# Nanobody mutations at a helix and strand site of UPF0102 protein A2Y33_03035

A glutamate lying between two leucines on one face of a helix marked the site studied on UPF0102 protein A2Y33_03035, from an unclassified Spirochaetota bacterium. The binder was a 113-residue nanobody. All structures and binding effects were predicted by computation, not measured in experiments.

Target sequence: MAKSNKAFGDYGEDIAGRYLEGLGYRLLAKNYRNRYGEIDLILLDNGVLVLAEVKIRRNPDDAGLEDTISMTKIKKILKCAEIYLEGNVVEFKEMRIDAVLVLEGSGAQRINHIKDIY

Starting nanobody: QVQLVESGGGLVQPGRSLRLSCAASGYKIRSSSMAWYRQAPGKQRELVASIGLAGDTDYADSVKGRFTISRDNGKNTVYLQMNSLKPEDTAVYYCNVRVKDYWGQGTQVTVSS

Predicted starting complex, target first:
Amino acid sequence: MAKSNKAFGDYGEDIAGRYLEGLGYRLLAKNYRNRYGEIDLILLDNGVLVLAEVKIRRNPDDAGLEDTISMTKIKKILKCAEIYLEGNVVEFKEMRIDAVLVLEGSGAQRINHIKDIY
Amino acid sequence: QVQLVESGGGLVQPGRSLRLSCAASGYKIRSSSMAWYRQAPGKQRELVASIGLAGDTDYADSVKGRFTISRDNGKNTVYLQMNSLKPEDTAVYYCNVRVKDYWGQGTQVTVSS
């Protein structure tokens, strides 16, 4: 059961990653973790460092993405990113946090990508 | 071109206050940890205060309780409020974007009678 939830989350991150790469973003890291938290995807979008939070849902009625991403979570992402940037040389002039909601309905997949939620 | 311009330094008497400003251009300061360093004559440059991406702050022991770092992302500016200044605070103060190793030119603070 915990294994199924992790596998479903990993699947969602794969979908979001491919979607963002299809937009021209370059993937730098996936599922980056440290003592402050985790960042689902780290990418570059034309000189902008993008920290993507991914949610995957089976039920379209659960599409209230901004209701599930709190300021507490945003601060954890930012602290986690600070450690990533101390250990990795990345050229960028701006950073943003994006949310990617993957909706896995019967026979249809939709992606809701909200830029710069912070 | 990234530029960091410090201002607000000067000559003040002990016990007085100064507020330093660091205006950034060509770089969004919300995207990095920002810091103030200082260098007194004949000494190594030392970290004074830092403010992280999430707004968490840290201070050198010698300035805790007297100095406050803050930033205004809308004005793209970092501040250092320096209260209860002592002669030992005399130095050139530098603004720094830590992740990118960008530095300002510095502003002189002199605390003397």
């Amino acid at each position: 059961m915990a294994k199924s939830n992790k596998a479903f989350g990993d699947y969602g991150e794969d979908i979001a990653g491919r979607y963002l790469e299809g937009l021209g973003y370059r993937l730098l890291a996936k599922n980056y973790r440290n003592r402050y938290g985790e960042i689902d995807l780290i990418l570059l979008d034309n000189g902008v460092l993008v920290l993507a939070e991914v949610k995957i849902r089976r039920n379209p009625d659960d599409a209230g993405l901004e209701d599930t991403i709190s300021m507490t979570k945003i601060k954890k992402i930012l602290k986690c990113a600070e450690i990533y940037l101390e250990g990795n040389v990345v050229e960028f002039k701006e950073m943003r946090i994006d949310a990617v909601l993957v909706l896995e309905g019967s026979g249809a997949q939709r992606i809701n990508h909200i830029k710069d939620i912070y | 071109q990234v530029q960091l311009v410090e201002s607000g330094g000067g000559l003040v008497q002990p016990g007085r206050s100064l507020r330093l400003s660091c205006a950034a251009s060509g770089y969004k300061i919300r995207s990095s940890s920002m810091a103030w360093y200082r260098q007194a004559p004949g000494k190594q440059r030392e970290l004074v205060a830092s403010i992280g991406l999430a707004g968490d702050t840290d201070y050198a022991d010698s300035v805790k309780g007297r100095f406050t770092i803050s930033r205004d992302n809308g004005k793209n500016t970092v501040y250092l409020q320096m209260n209860s200044l002592k002669p030992e605070d005399t130095a050139v103060y530098y603004c720094n974007v830590r992740v990118k190793d960008y530095w300002g030119q510095g502003t002189q603070v002199t605390v003397s009678s």

Numbering runs sequentially along each chain rather than by an antibody scheme. Mutated residues belong to the binder, and the residues they contact belong to the target. Each variant was built on and compared with the parent sequence, the best design up to that point.

## The helix face and neighbouring strand

The first variant was L53K+K100V. In CDR2, Leu53 had packed against Leu78, Ala81, Glu82 and Met95; in CDR3, Lys100 had rested on Phe92 and hydrogen-bonded to the Val90 backbone. Relative to the parent sequence, predicted binding was far worse. No reliable pose emerged. A charge may have suited the largely nonpolar patch poorly, although neither mutation was tested alone.

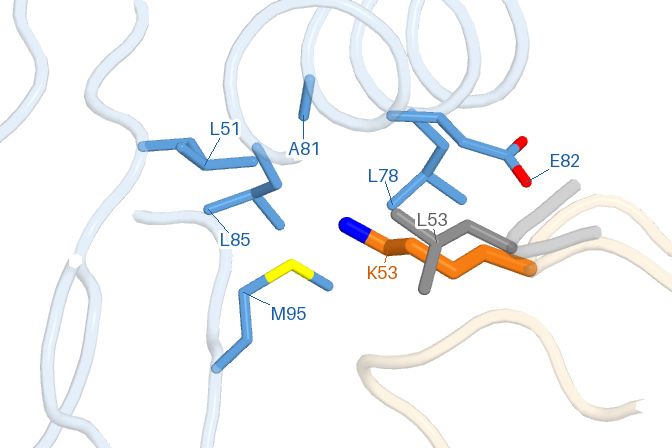
L53K near target Leu78, Ala81, Glu82 and Met95, with the variant laid onto the earlier pose (old side chain gray, new orange, target blue). In every panel, a dashed line is a polar contact in that particular model; the description keeps to bonds found in a majority of the models.

R30L replaced a CDR1 arginine that formed a salt bridge with Asp116 and hydrogen bonds to the Met95 and Tyr118 backbones. The variant was predicted to underperform the parent sequence by a wide margin. Its position on the target was uncertain, probably because a leucine side chain can supply none of these polar bonds.

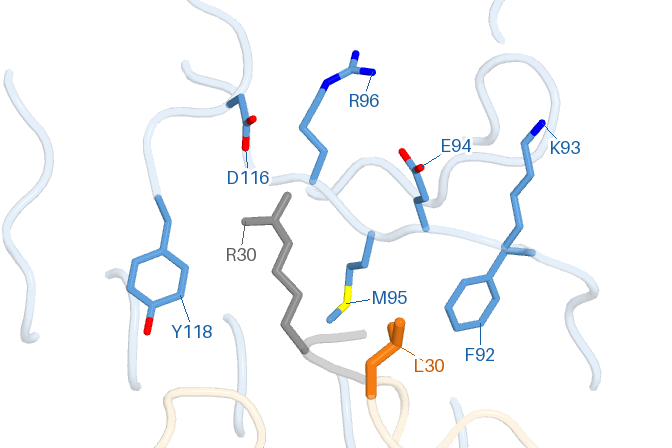
R30L beside target Met95, Asp116 and Tyr118.

G26D+K100P altered a CDR1 glycine that grazed Lys93 and the lysine lying against Val90 and Phe92. The complex was predicted to form about as readily as before, and the parent sequence was retained. Asp26 found no stable partner, Pro100 kept the Phe92 packing, and the binder's Leu53 gained a backbone hydrogen bond to Glu82. The Val90 bond appeared dispensable.

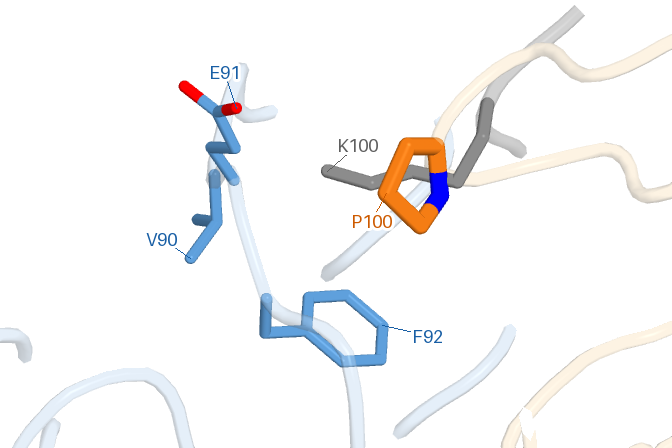
K100P beside target Val90, Glu91 and Phe92.

S31T+S33D changed two CDR1 serines. Ser31 had packed on Glu94 and Met95 and bonded to the Met95 backbone, while Ser33 had hydrogen-bonded to Glu82. The computed result was much poorer than for the parent sequence. The variant could not be placed with confidence; repulsion between Asp33 and Glu82 was one plausible cause.

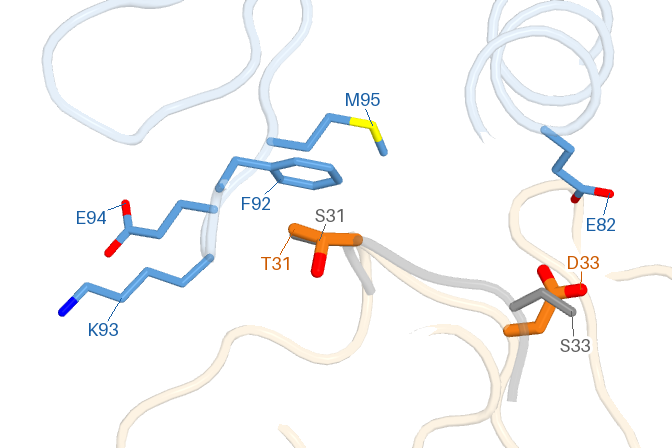
S31T+S33D near target Glu82, Glu94 and Met95.

S33N+L53P replaced the serine bonded to Glu82 and the leucine spanning the helix and Met95. In the prediction, it fell far short of the parent sequence. No dependable pose was obtained, so the effects of disturbing these two helix contacts could not be separated.

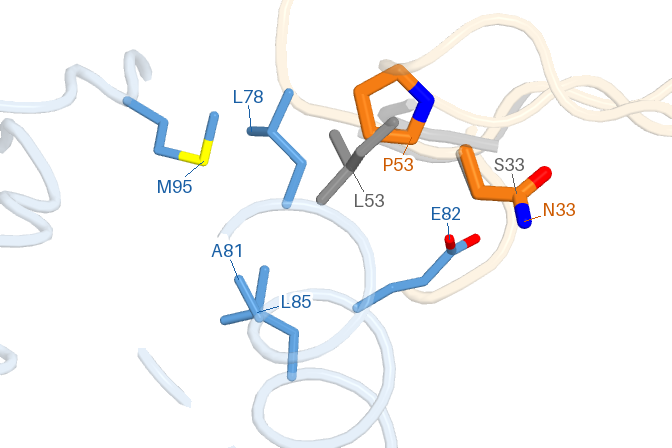
S33N+L53P laid onto the earlier pose, near target Leu78, Glu82 and Met95.

S31G+K100P removed the serine side chain against Glu94 and Met95 and the lysine beside Val90 and Phe92. The complex was expected to form more readily, and this variant became the parent sequence. Gly31 only brushed Leu85, Phe92 and Met95. The binder's Pro100 and Tyr27 both packed on Phe92, while its Leu53 lost Met95. Glycine may have let CDR1 settle differently, but the gain belonged to the pair.

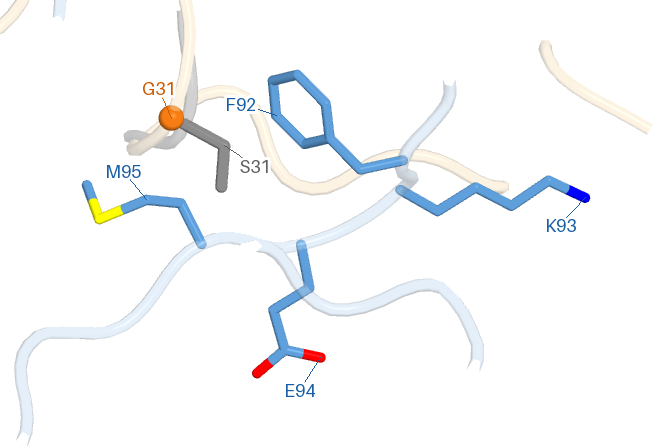
S31G beside target Phe92, Glu94 and Met95.

L53M exchanged a leucine that now packed only on Leu78 and Glu82. Predicted binding was better than that of the parent sequence, and the mutation was carried forward. Met53 kept both contacts, reached Met95 and made a backbone hydrogen bond to Glu82. Its longer, unbranched side chain probably bridged helix and strand more easily.

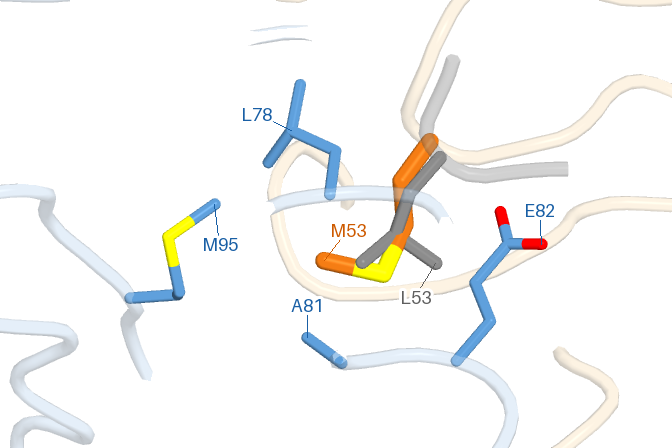
L53M among target Leu78, Ala81, Glu82 and Met95.

G31I added bulk where glycine had lightly touched Leu85, Phe92 and Met95. The modelled variant underperformed the parent sequence. Ile31 packed on Phe92 and Glu94, and the binder's Arg98 gained a salt bridge with Glu86. However, its Tyr27 lost Phe92 and Lys93, and its Lys28 lost a backbone hydrogen bond with Lys93. Branching close to the backbone may have displaced the loop.

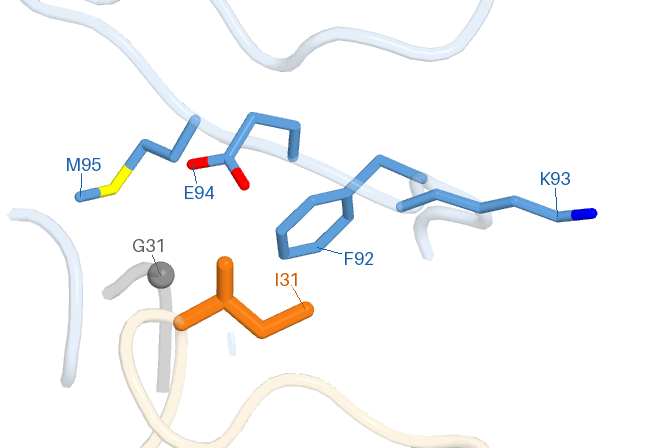
G31I beside target Phe92, Lys93, Glu94 and Met95.

## CDR2 around target Glu82

G52F+M53L changed a glycine that skimmed Glu82 and the methionine touching Leu78, Glu82 and Met95. The complex was predicted to form less readily. Phe52 packed on Glu82, Leu53 touched Ala81 instead of Met95, and the binder's Ala54 lost Lys75. Reversing the earlier methionine gain may have been explanation enough.

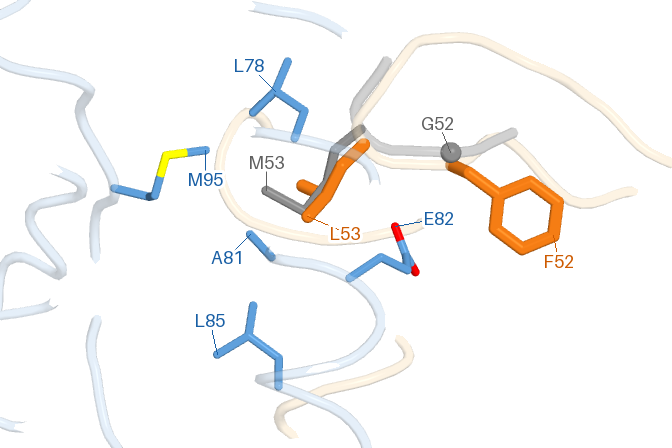
G52F+M53L near target Leu78, Ala81, Glu82 and Met95.

G52K+Y102Q replaced the same glycine beside Glu82 and a CDR3 tyrosine in faint contact with Lys93. Against the parent sequence, the computed outcome was worse. Lys52 packed on Glu82 without forming a salt bridge, and Gln102 had no steady partner. The binder's Asp56 exchanged an unfavorable approach to Glu82 for a salt bridge with Lys79, so the contacts did not readily explain the decline.

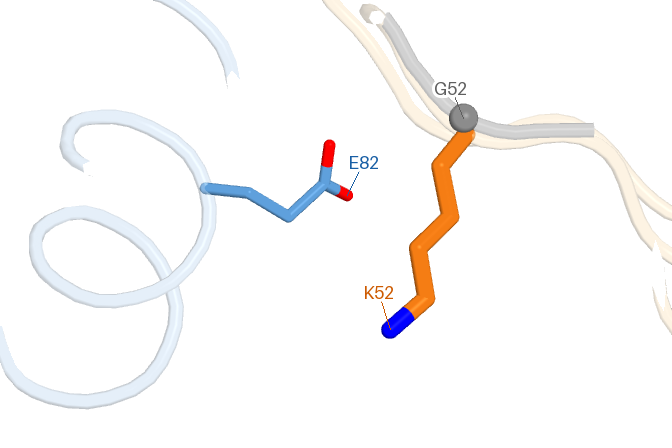
G52K beside target Glu82.

Y27F+M53P altered the CDR1 tyrosine on Phe92 and Lys93 and the methionine on Leu78, Glu82 and Met95. It was predicted to roughly match the parent sequence and was not adopted. Phe27 preserved the tyrosine's packing, while Pro53 kept Leu78 and made a backbone hydrogen bond to Tyr118. The binder's Lys28 gained a salt bridge with Glu94, perhaps offsetting lost helix contacts. Proline at 53 was therefore tolerable in this background.

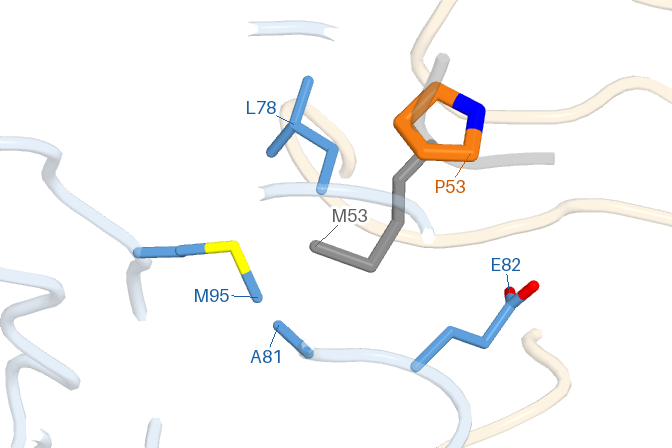
M53P near target Leu78, Ala81, Glu82 and Met95.

## CDR1 along target Lys93 and Met95

G26D+I29V changed the glycine grazing Lys93 and a CDR1 isoleucine with no stable target contact. In the prediction the complex formed more readily, making this variant the parent sequence. Asp26 packed on Lys93 and formed a salt bridge with it, while Val29 remained out of contact. Elsewhere in the binder, Ser33 added packing on Glu82, Met53 added Ala81 and Leu85, and Tyr27 lost Phe92. Because Asp26 had found no partner earlier, its bridge probably depended on the surrounding loop.

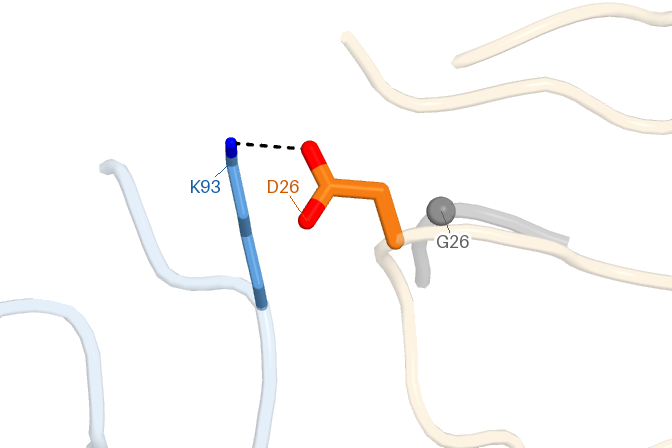
G26D beside target Lys93.

R30N+Y102F replaced the arginine engaging Met95, Asp116 and Tyr118 and the tyrosine now hydrogen-bonded to Glu91. Modelled binding was worse than for the parent sequence. Asn30 only brushed Met95 and Tyr118, and both Phe102 and the binder's Pro100 lacked contact with Glu91. Losing the arginine's charge and reach, the tyrosine's hydroxyl, or both was the likely cause.

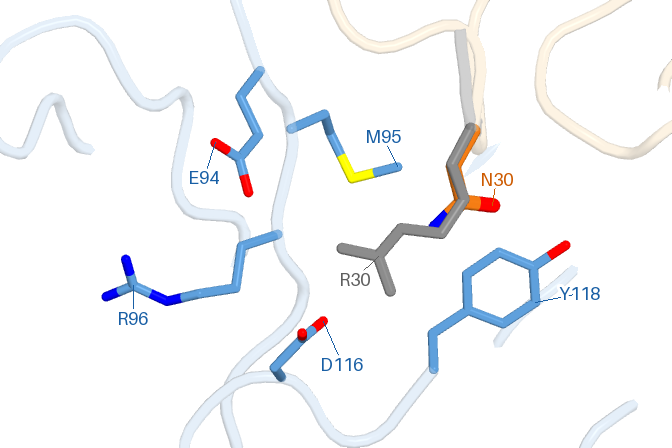
R30N near target Met95, Asp116 and Tyr118.

G31M filled a position where glycine now lightly touched Met95 and Tyr118. The variant was computed to perform about as well as the parent sequence, which was kept. Met31 packed on Leu78, Met95, Ile97 and Tyr118, but the binder's Arg30 lost its bond to the Met95 backbone. A flexible side chain evidently fitted, with gain and loss perhaps cancelling.

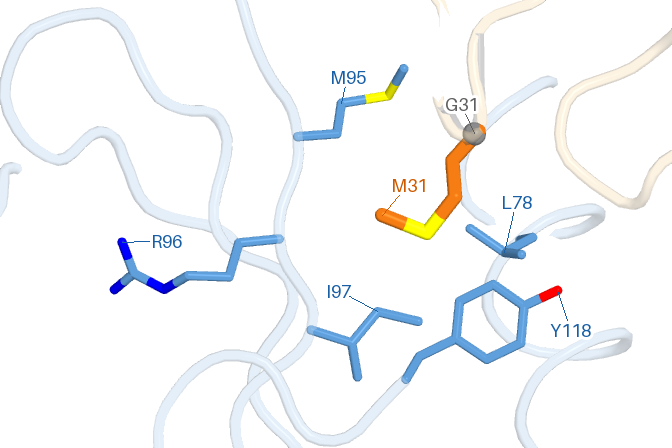
G31M among target Leu78, Met95, Ile97 and Tyr118.

## Charged residues of the helix

G52D placed an acid where glycine had skimmed Glu82. The complex was expected to form about as readily, and the parent sequence stood. Asp52 and the binder's Asp56 both formed salt bridges with Lys79, but Asp52 lay close to Glu82, and the binder's Ser33 lost its packing there. Attraction and repulsion may have balanced.

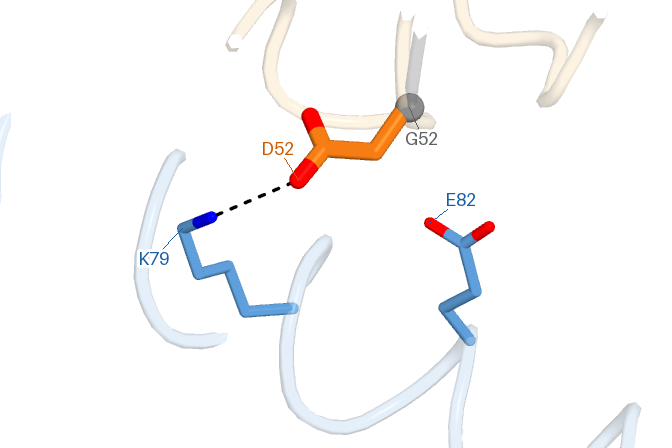
G52D with target Lys79 and Glu82.

D26H+A54Y replaced the aspartate paired with Lys93 and the CDR2 alanine against Lys75 and Lys79. Compared with the parent sequence, predicted binding was far worse. His26 only grazed Lys93, and Tyr54 packed on Leu78 and Lys79. The binder's Ser33 and Val99 lost packing on Glu82 and Glu86, respectively. The missing salt bridge and a bulky ring against the helix could each have contributed.

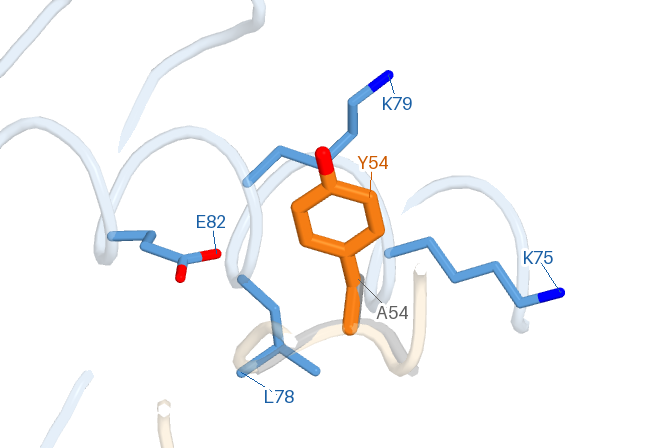
A54Y near target Lys75, Leu78, Lys79 and Glu82.

S33R+M53L changed the serine bonded to Glu82 and the methionine covering Leu78, Ala81, Glu82 and Leu85. It was predicted to underperform the parent sequence. Arg33 formed a salt bridge with Glu82, but Leu53 reached only Leu78 and Glu82. The binder's Tyr27 regained Phe92, while its Val2 lost Lys93 and its Pro100 and Tyr102 lost Glu91. The new charge pair apparently did not compensate.

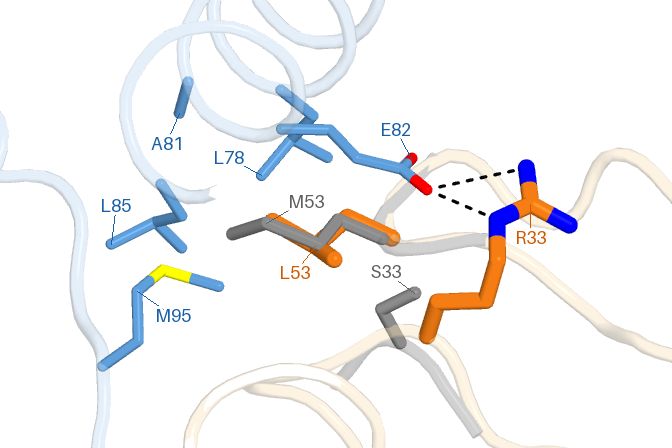
S33R+M53L near target Leu78, Ala81, Glu82 and Leu85.

## The interface as a whole

The best design carried G26D+I29V+S31G+L53M+K100P. It was predicted to bind far better than the starting nanobody, with a confidently modelled interface.

Final nanobody: QVQLVESGGGLVQPGRSLRLSCAASDYKVRGSSMAWYRQAPGKQRELVASIGMAGDTDYADSVKGRFTISRDNGKNTVYLQMNSLKPEDTAVYYCNVRVPDYWGQGTQVTVSS

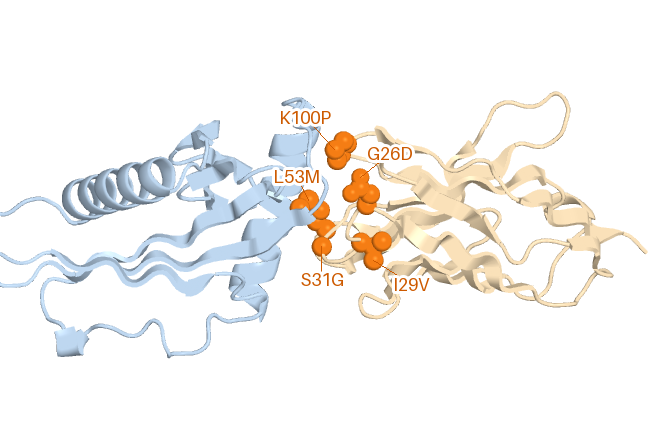
The final complex, with the target pale blue, the binder pale orange and side chains that differ from the start as orange spheres.

The predictions favored a flexible nonpolar side chain, methionine, at binder position 53, covering target Leu78, Ala81 and Leu85 around Glu82. They also favored arginine at 30, which joined the target's Asp116, Tyr118 and Met95 backbone. Support for other positions came from paired mutations: serine at 33 for Glu82, alanine at 54 against Lys75 and Lys79, aspartate at 26 for Lys93, proline at 100 on Phe92, and tyrosine at 102 for Glu91.

Glycine sufficed at binder positions 31 and 52, where methionine and aspartate, respectively, were tolerated without gain. The predictions argued against replacing Arg30 or placing isoleucine at 31 and, less directly, against replacing Ser33, a charge at 53 or bulk at 54. Added packing or salt bridges were not expected to help when established contacts were lost in exchange.